An isoleucine sits in a loop at the centre of this site, flanked by a proline and a glycine, with an arginine and two asparagines close by. The target is a bacterial HTH cro/C1-type domain-containing protein, and its partner here is a helical minibinder of 85 residues. Every structure and outcome below is a computed prediction, untested by experiment.

Target sequence: MSLTPAQCRAARGLVNWSQTRLAEEAGVSRATVTSFEAEKRVPIGNNLDAIRSALEAAGVEFIPENGGGAGVRSKH

Starting binder: SINIKEIFKNLSKDASDKEIQKIVDKILEEIKKDPIAMAEQFMAAKPGTKASKKVNNKLQEMIDADPELDEIFDKAQKIVILKNQ

Folding the sequences together gives this model.
């Protein structure tokens, strides 16, 4: 259940969501999303999971590091 | 001991802000006592209701606003992430 700030920014780009939209969908504050993506703070674990789950529900697949860097792609 | 999953499960959907703050204060006290155990629980405890999301968001706000709590919990969470890798 890991998620990096870079993956979060890329995933939002894939689904064309603002930080505000992601916060609403995840049920977290916008400050939580902005501080995470700015690399200021890693949210408490279940808030991080809520962010990841909202992006997954929107159609994002998170790709773990496996010979290359961690990534994101659209589900089909 | 305190169980975050049970707190979220048993929390009234209509819990007042006062009830929510009491729960938040209790959880913060437990984080100070055993931050690793609490970080482990937060990896697994999903807030399912509006009230439990309020608790979780208030916790996040209070940890973020207190540099000492922020450091303590950040270190504990990193340990748990590494342990679960």
């Amino acid at each position: 259940m890991s998620l990096t700030p870079a993956q979060c920014r890329a995933a939002r780009g894939l689904v064309n969501w603002s930080q505000t939209r992601l916060a609403e969908e995840a049920g977290v504050s916008r400050a939580t999303v902005t501080s995470f993506e700015a690399e200021k703070r890693v949210p408490i674990g279940n808030n991080l999971d809520a962010i990841r789950s909202a992006l997954e529900a929107a159609g994002v697949e998170f790709i773990p590091e496996n010979g290359g860097g961690a990534g994101v792609r659209s589900k089909h | 001991s305190i169980n975050i999953k049970e707190i979220f499960k048993n929390l009234s959907k209509d819990a007042s802000d006062k009830e929510i703050q009491k729960i938040v204060d209790k959880i913060l006290e437990e984080i100070k006592k055993d931050p690793i155990a609490m970080a482990e629980q937060f990896m697994a405890a999903k807030p399912g209701t509006k009230a439990s999301k309020k608790v979780n968001n208030k916790l996040q706000e209070m940890i973020d606003a207190d540099p000492e709590l922020d450091e303590i919990f950040d270190k504990a969470q990193k340990i748990v992430i590494l342990k679960n890798q």

At the start, binder Phe42, Gln60, Phe73 and Gln77 all rest against that isoleucine, target Ile44. Each round alters the incumbent, meaning the best design so far, and every substitution is in the binder.

## Round 1: Positions 42 and 57

Problem: Is Phe42His with Asn57Asp a predicted upgrade?

Solution: No, a large downgrade. In the incumbent, Phe42 lies against target Ile44, and Asn57 hydrogen-bonds to the backbone of target Gly27. The variant cannot be placed reliably. A more polar ring may cover isoleucine less well, and aspartate lacks asparagine's hydrogen-bond donor, but either change could be responsible.

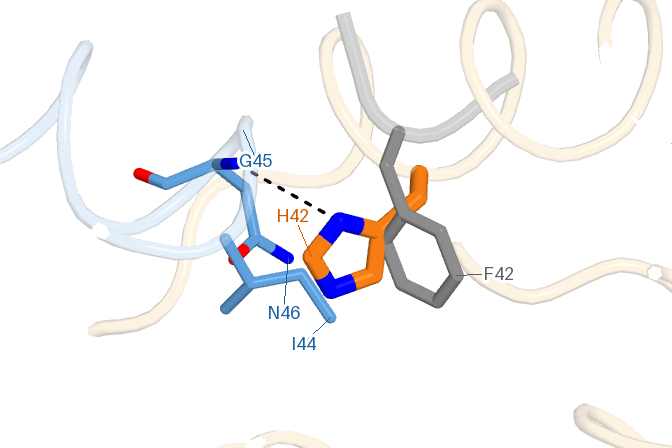
Phe42His is shown near target Ile44, Gly45 and Asn46, with the old side chain gray, the new one orange and target residues blue. The close-ups each come from a single predicted structure, whose polar contacts are dashed; the text counts only contacts that most of the models share.

## Round 2: Positions 8 and 53

Problem: True or false: relative to the incumbent, Phe8Ala with Lys53Arg is expected to favor binding.

Solution: False; it is expected to disfavor binding strongly. Phe8 only grazes target Asn46, Ala8 makes no lasting contact, and either residue at 53 just brushes target Gly27. Elsewhere, the binder's loop at 45–47 loses its contacts with target Asn46 and its salt bridge to target Asp49, although binder Pro47 and Asn56 find new contacts. Removing a large ring may unsettle the binder's own packing.

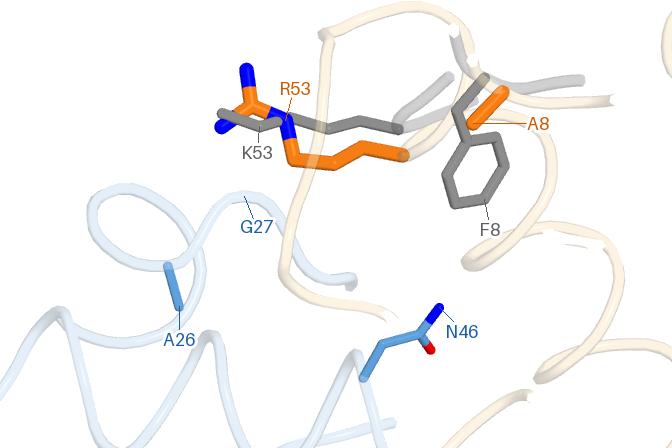
Lys53Arg and Phe8Ala are shown with target Ala26, Gly27 and Asn46.

## Round 3: Positions 46 and 73

Problem: How would you summarise the binding consequence of Lys46Glu with Phe73Tyr?

Solution: Greatly reduced predicted binding. The incumbent's Lys46 forms a salt bridge with target Asp49, and its Phe73 leans on target Ile44. The variant has no trustworthy placement, so we can only infer that like charges repel, or that tyrosine's hydroxyl fits poorly near a hydrocarbon surface.

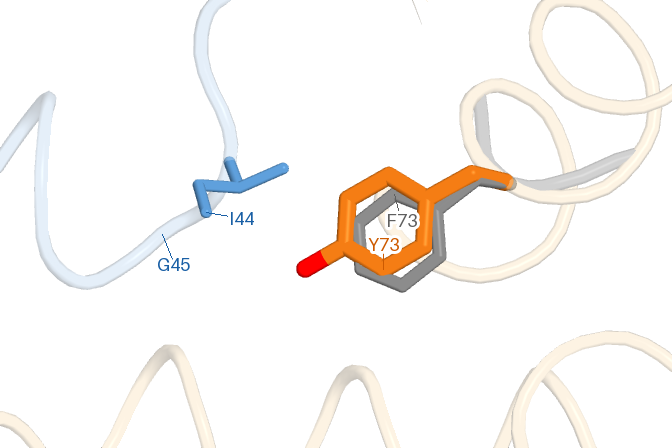
Phe73Tyr, overlaid on the incumbent's pose, is shown with target Ile44 and Gly45.

## Round 4: Positions 56, 70 and 73

Problem: What's the verdict on Asn56Leu, Asp70Ala and Phe73Trp?

Solution: Unfavorable, with far weaker modelled binding. Beforehand, Asn56 hydrogen-bonds to target Asn46 and Asn47, Asp70 pairs with target Arg41, and Phe73 meets target Ile44. Afterwards, no dependable arrangement emerges. Leucine and alanine side chains cannot make those polar links, and tryptophan may be too bulky.

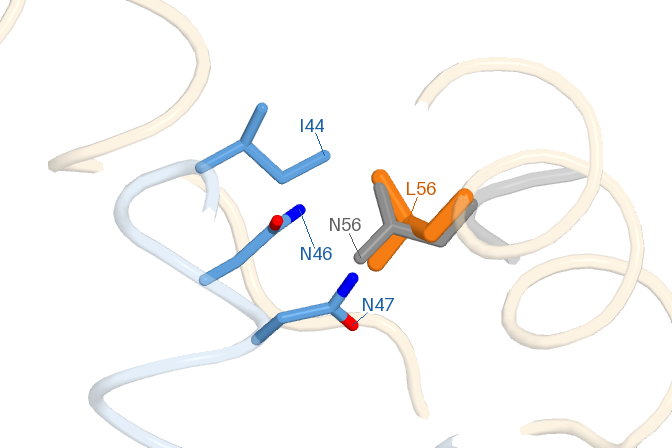
Asn56Leu, overlaid on the incumbent's pose, is shown with target Ile44, Asn46 and Asn47.

## Round 5: Positions 43 and 57

Problem: Is Met43Lys with Asn57Asp an upgrade?

Solution: No, the prediction is a steep downgrade. Met43 rests on target Gly45, and Asn57 bonds to the backbone of target Gly27; where their replacements sit is uncertain. Both introduce charge, which is costly to bury without a partner, but the pair does not tell us which matters.

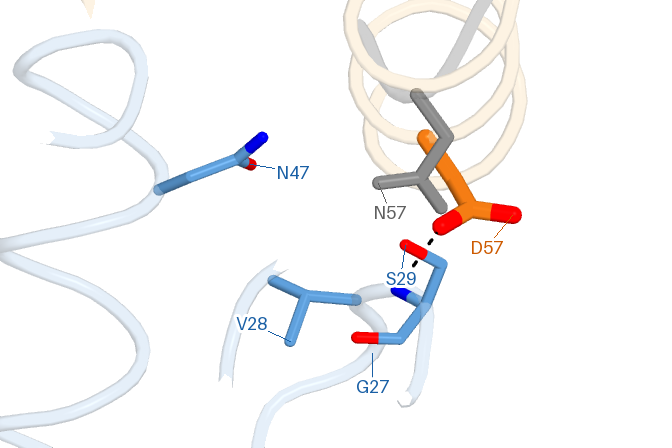
Asn57Asp is shown with target Gly27, Val28, Ser29 and Asn47.

## Round 6: Positions 60 and 73

Problem: True or false: Gln60Lys with Phe73Leu would favor binding over the incumbent.

Solution: False; predicted binding falls sharply. Gln60 fits against target Pro43 and Ile44 while hydrogen-bonding to the target's Ile44 backbone and Asn47. Phe73 also touches target Ile44. The variant finds no convincing position. Lysine's side chain cannot accept a hydrogen bond and may be repelled by target Arg41, while leucine offers less surface than phenylalanine.

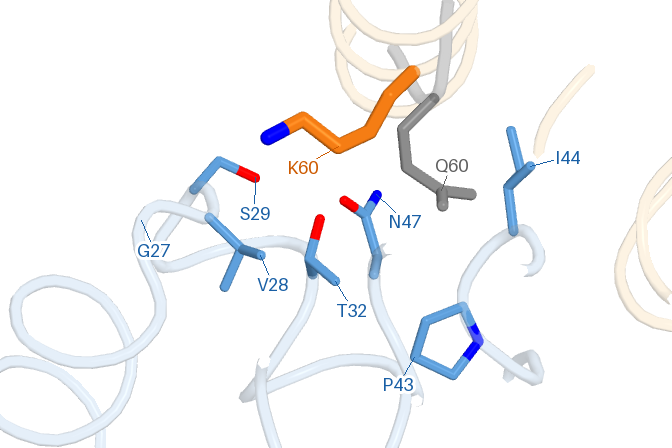
Gln60Lys is shown with target residues including Pro43, Ile44 and Asn47.

## Round 7: Positions 47, 57 and 60

Problem: In brief, what do Pro47Ser, Asn57Val and Gln60Met do to binding?

Solution: Computed binding is much reduced. Pro47 ordinarily sits against target Asn46, while Asn57 and Gln60 bond to the target's backbone. The new contacts cannot be assigned with confidence. Replacing two amides with nonpolar groups plausibly forfeits those bonds, and serine may loosen the binder's loop.

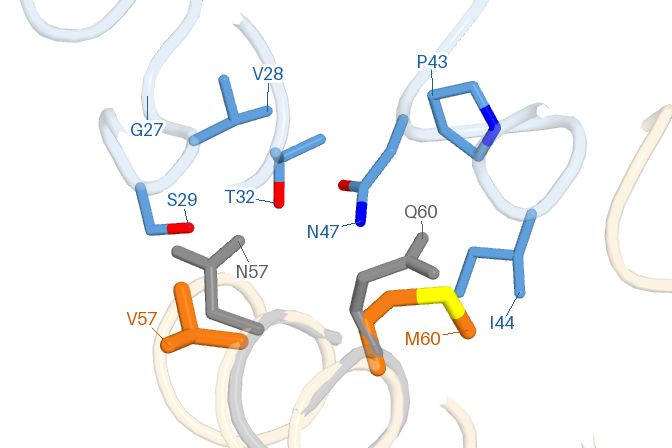
Gln60Met and Asn57Val, overlaid on the incumbent's pose, are shown with target Gly27, Pro43, Ile44 and Asn47.

## Round 8: Positions 70 and 74

Problem: What's the verdict on Asp70Ser with Asp74Ser?

Solution: Favorable: predicted binding improves, and both serines enter the incumbent. In the binder's fifth helix, position 70 exchanges a salt bridge with target Arg41 for a hydrogen bond to it. Position 74 has no stable target contact before or after. These contacts do not explain the gain, though removing two charges a helical turn apart might ease repulsion within the binder.

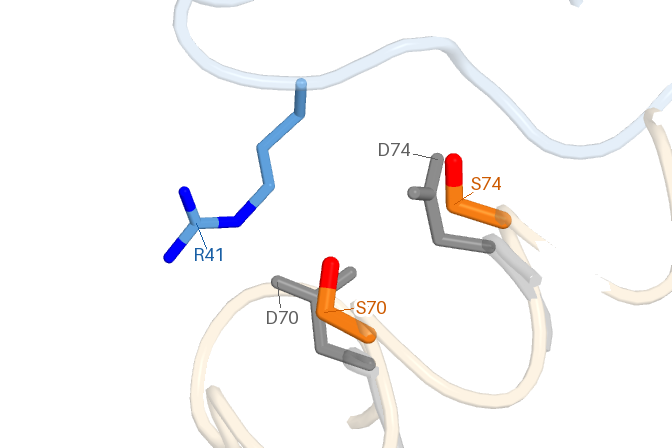
Asp70Ser and Asp74Ser are shown with target Arg41.

## Round 9: Positions 45 and 57

Problem: Is Ala45Pro with Asn57Asp an upgrade?

Solution: No, a major downgrade in expected binding. Ala45 uses its backbone to bond to target Asn46, and Asn57 now touches target Val28 as well as Gly27. The variant's placement is unreliable. Proline may distort the loop, but Asn57Asp has now appeared in three heavy losses, making it suspect although it has not been tested alone.

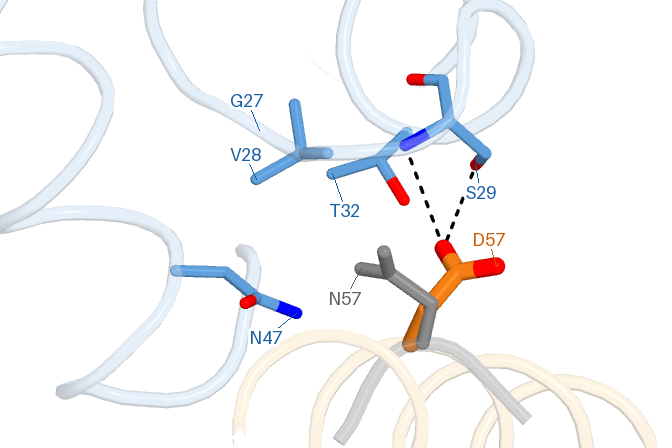
Asn57Asp is shown with target residues including Gly27, Val28 and Thr32.

## Round 10: Positions 42 and 77

Problem: True or false: relative to the incumbent, Phe42Ile with Gln77Tyr would favor binding.

Solution: False; it is predicted to disfavor binding heavily. Ile42 still reaches target Ile44 and Asn46. Gln77, however, touches target Ile44 and bonds to the backbone of target Pro43 and Gly45, whereas Tyr77 simply lies against target Gly45 and Leu48. The new packing probably fails to repay the lost hydrogen bonds, though losing the ring at 42 may also count.

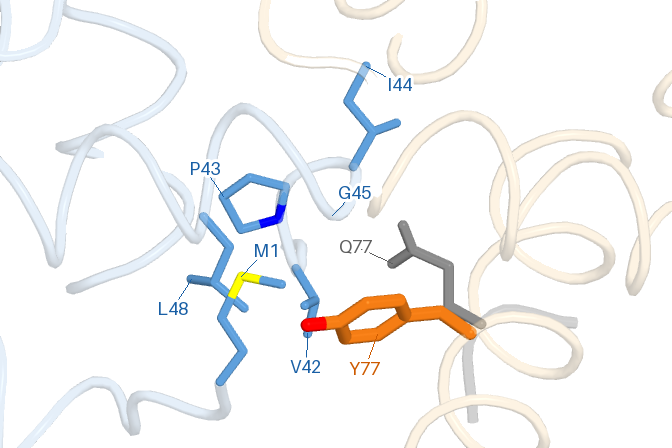
Gln77Tyr is shown with target residues including Pro43, Gly45 and Leu48.

## Round 11: Positions 47 and 77

Problem: How would you sum up the effect of Pro47Val with Gln77Arg?

Solution: Far lower modelled binding. Val47 only skims target Asn46, where proline sits snugly. Arg77 rests on target Val42 without glutamine's bonds to the backbone, and binder Met43 loses its hold on target Gly45. Arginine has donors to spare, so length and geometry may matter more here than polarity alone.

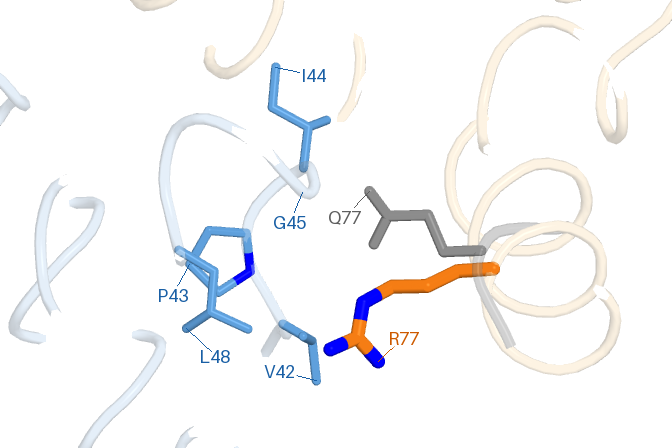
Gln77Arg is shown with target Val42 through Gly45 and Leu48.

## Round 12: Positions 43, 60 and 70

Problem: What's the verdict on Met43Leu, Gln60Leu and Ser70Asp?

Solution: Unfavorable, with much weaker predicted binding. The incumbent's Met43 meets target Gly45, its Gln60 bonds to target Ile44 and Asn47, and its Ser70 bonds to target Arg41. No credible complex forms for the variant. Since the starting design accommodates Asp70, suspicion falls on the leucines, especially the loss of polar bonding at 60.

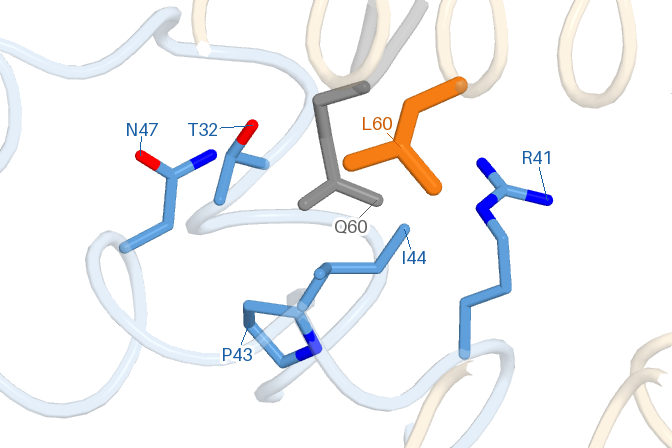
Gln60Leu is shown with target Thr32, Arg41, Pro43, Ile44 and Asn47.

## Round 13: Positions 73 and 77

Problem: Is Phe73Leu with Gln77Leu an upgrade?

Solution: No, a large computed downgrade. Both original residues press against target Ile44. Leu73 hardly reaches it, and Leu77 makes only glancing contact with the target loop, without glutamine's hydrogen bonds. Hydrophobicity apparently cannot stand in for a close fit.

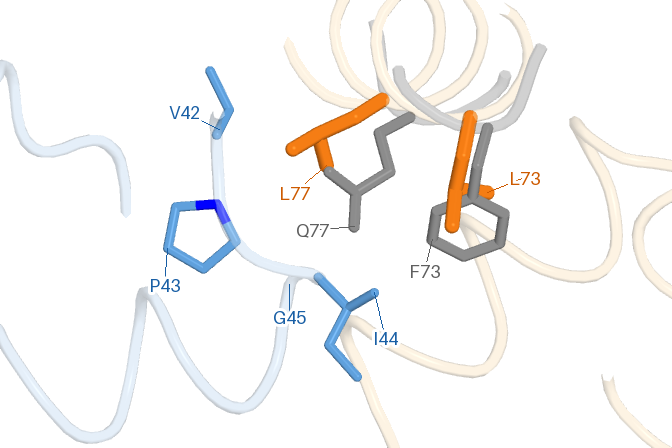
Gln77Leu and Phe73Leu are shown with target Val42 through Gly45.

## Round 14: Positions 60 and 64

Problem: True or false: Gln60Arg with Asp64Lys would favor binding over the incumbent.

Solution: False; expected binding is far weaker. Gln60 nestles among target Thr32, Pro43 and Ile44, and Asp64 lies against target Arg41. The variant's contacts are unresolved, but two new positive charges near that arginine make repulsion a reasonable inference.

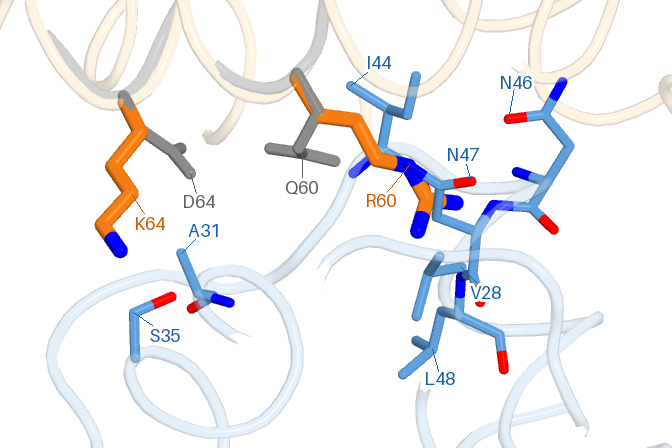
Gln60Arg and Asp64Lys, overlaid on the incumbent's pose, are shown with target residues including Ala31, Ser35, Ile44 and Asn47.

## Round 15: Positions 36, 43 and 60

Problem: How would you summarise the binding consequence of Ile36Glu, Met43Lys and Gln60Asp?

Solution: Enhanced predicted binding, and all three are carried forward. Asp60 keeps glutamine's hydrogen bonds to target Ile44 and Asn47 and adds a salt bridge with target Arg41. Position 36 has no steady target contact either way, while Lys43 gives up target Gly45 and merely grazes target Asp49. Binder Phe42 and Asn56 gain packing as Gln77 loses some contacts. The salt bridge is an attractive explanation, though not isolated. Notice too that Met43Lys, part of the loss in round 5, is tolerable in this company.

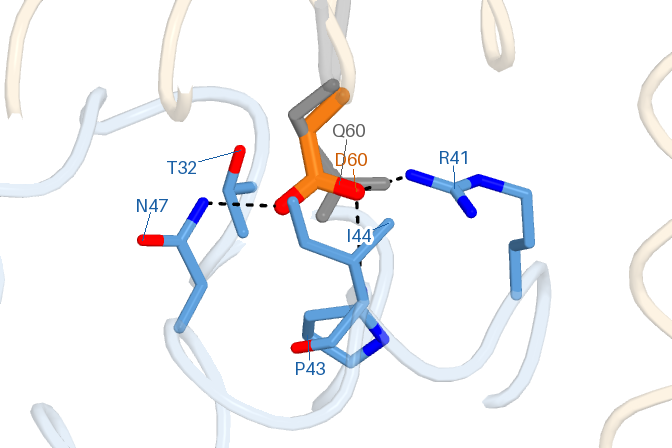
Gln60Asp is shown with target Thr32, Arg41, Pro43, Ile44 and Asn47.

## Round 16: Positions 53 and 56

Problem: What's the verdict on Lys53Tyr with Asn56Asp?

Solution: Favorable: modelled binding improves, and both join the incumbent. Lys53 scarcely reaches target Gly27, whereas Tyr53 settles against target Asn46. Asp56 retains contact with target Ile44 and a hydrogen bond to target Asn46, and bonds to target Asn47 through its own backbone. Nearby, binder Phe42 moves its backbone bond to target Gly45, and binder Lys46 replaces Ala45 in bonding to target Asn46. A better enclosure of that asparagine may explain the gain, but neither substitution can be credited alone.

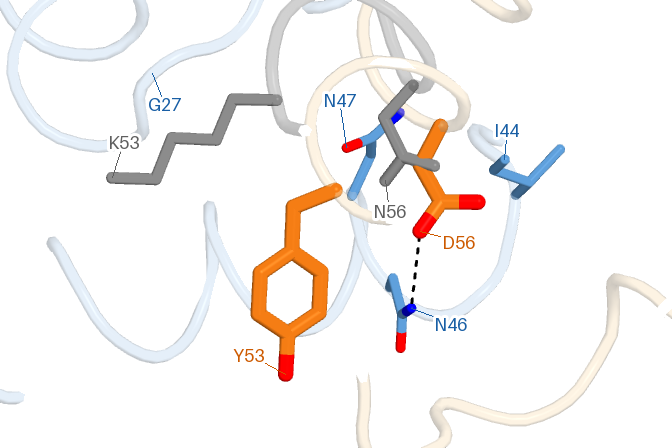
Asn56Asp and Lys53Tyr are shown with target Gly27, Ile44, Asn46 and Asn47.

## What the target wants

The best design overall is that of round 16: SINIKEIFKNLSKDASDKEIQKIVDKILEEIKKDPEAMAEQFKAAKPGTKASYKVDNKLDEMIDADPELSEIFSKAQKIVILKNQ

It carries Ile36Glu, Met43Lys, Lys53Tyr, Asn56Asp, Gln60Asp, Asp70Ser and Asp74Ser. Its interface is confidently modelled, and its predicted binding is far better than at the start.

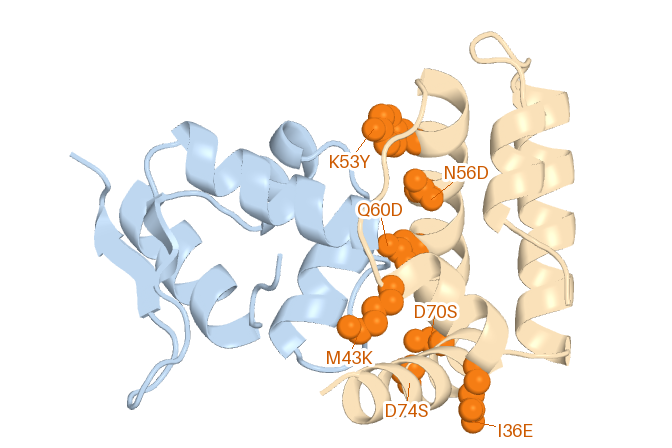
The final complex is shown with the target pale blue, the binder pale orange and side chains that differ from the start as orange spheres.

The predictions favor close packing around target Ile44, ringed by hydrogen bonds. In the binder, that means phenylalanine at 42, short polar side chains at 56 and 60 (aspartate in the best design), and amides at 57 and 77 to engage the target's backbone. Acidic residues at 60 and 64 complement target Arg41, and tyrosine at 53 covers target Asn46. Serines at 70 and 74 are favored as a pair.

The predictions disfavor designs with positive charge at 60 or 64, nonpolar replacements at 56, 57, 60 or 77, aspartate at 57, bulky residues at 77, or the loss of binder Phe8, Phe42, Pro47 or Phe73. Because every round changes several residues together, each preference for a single position remains an inference.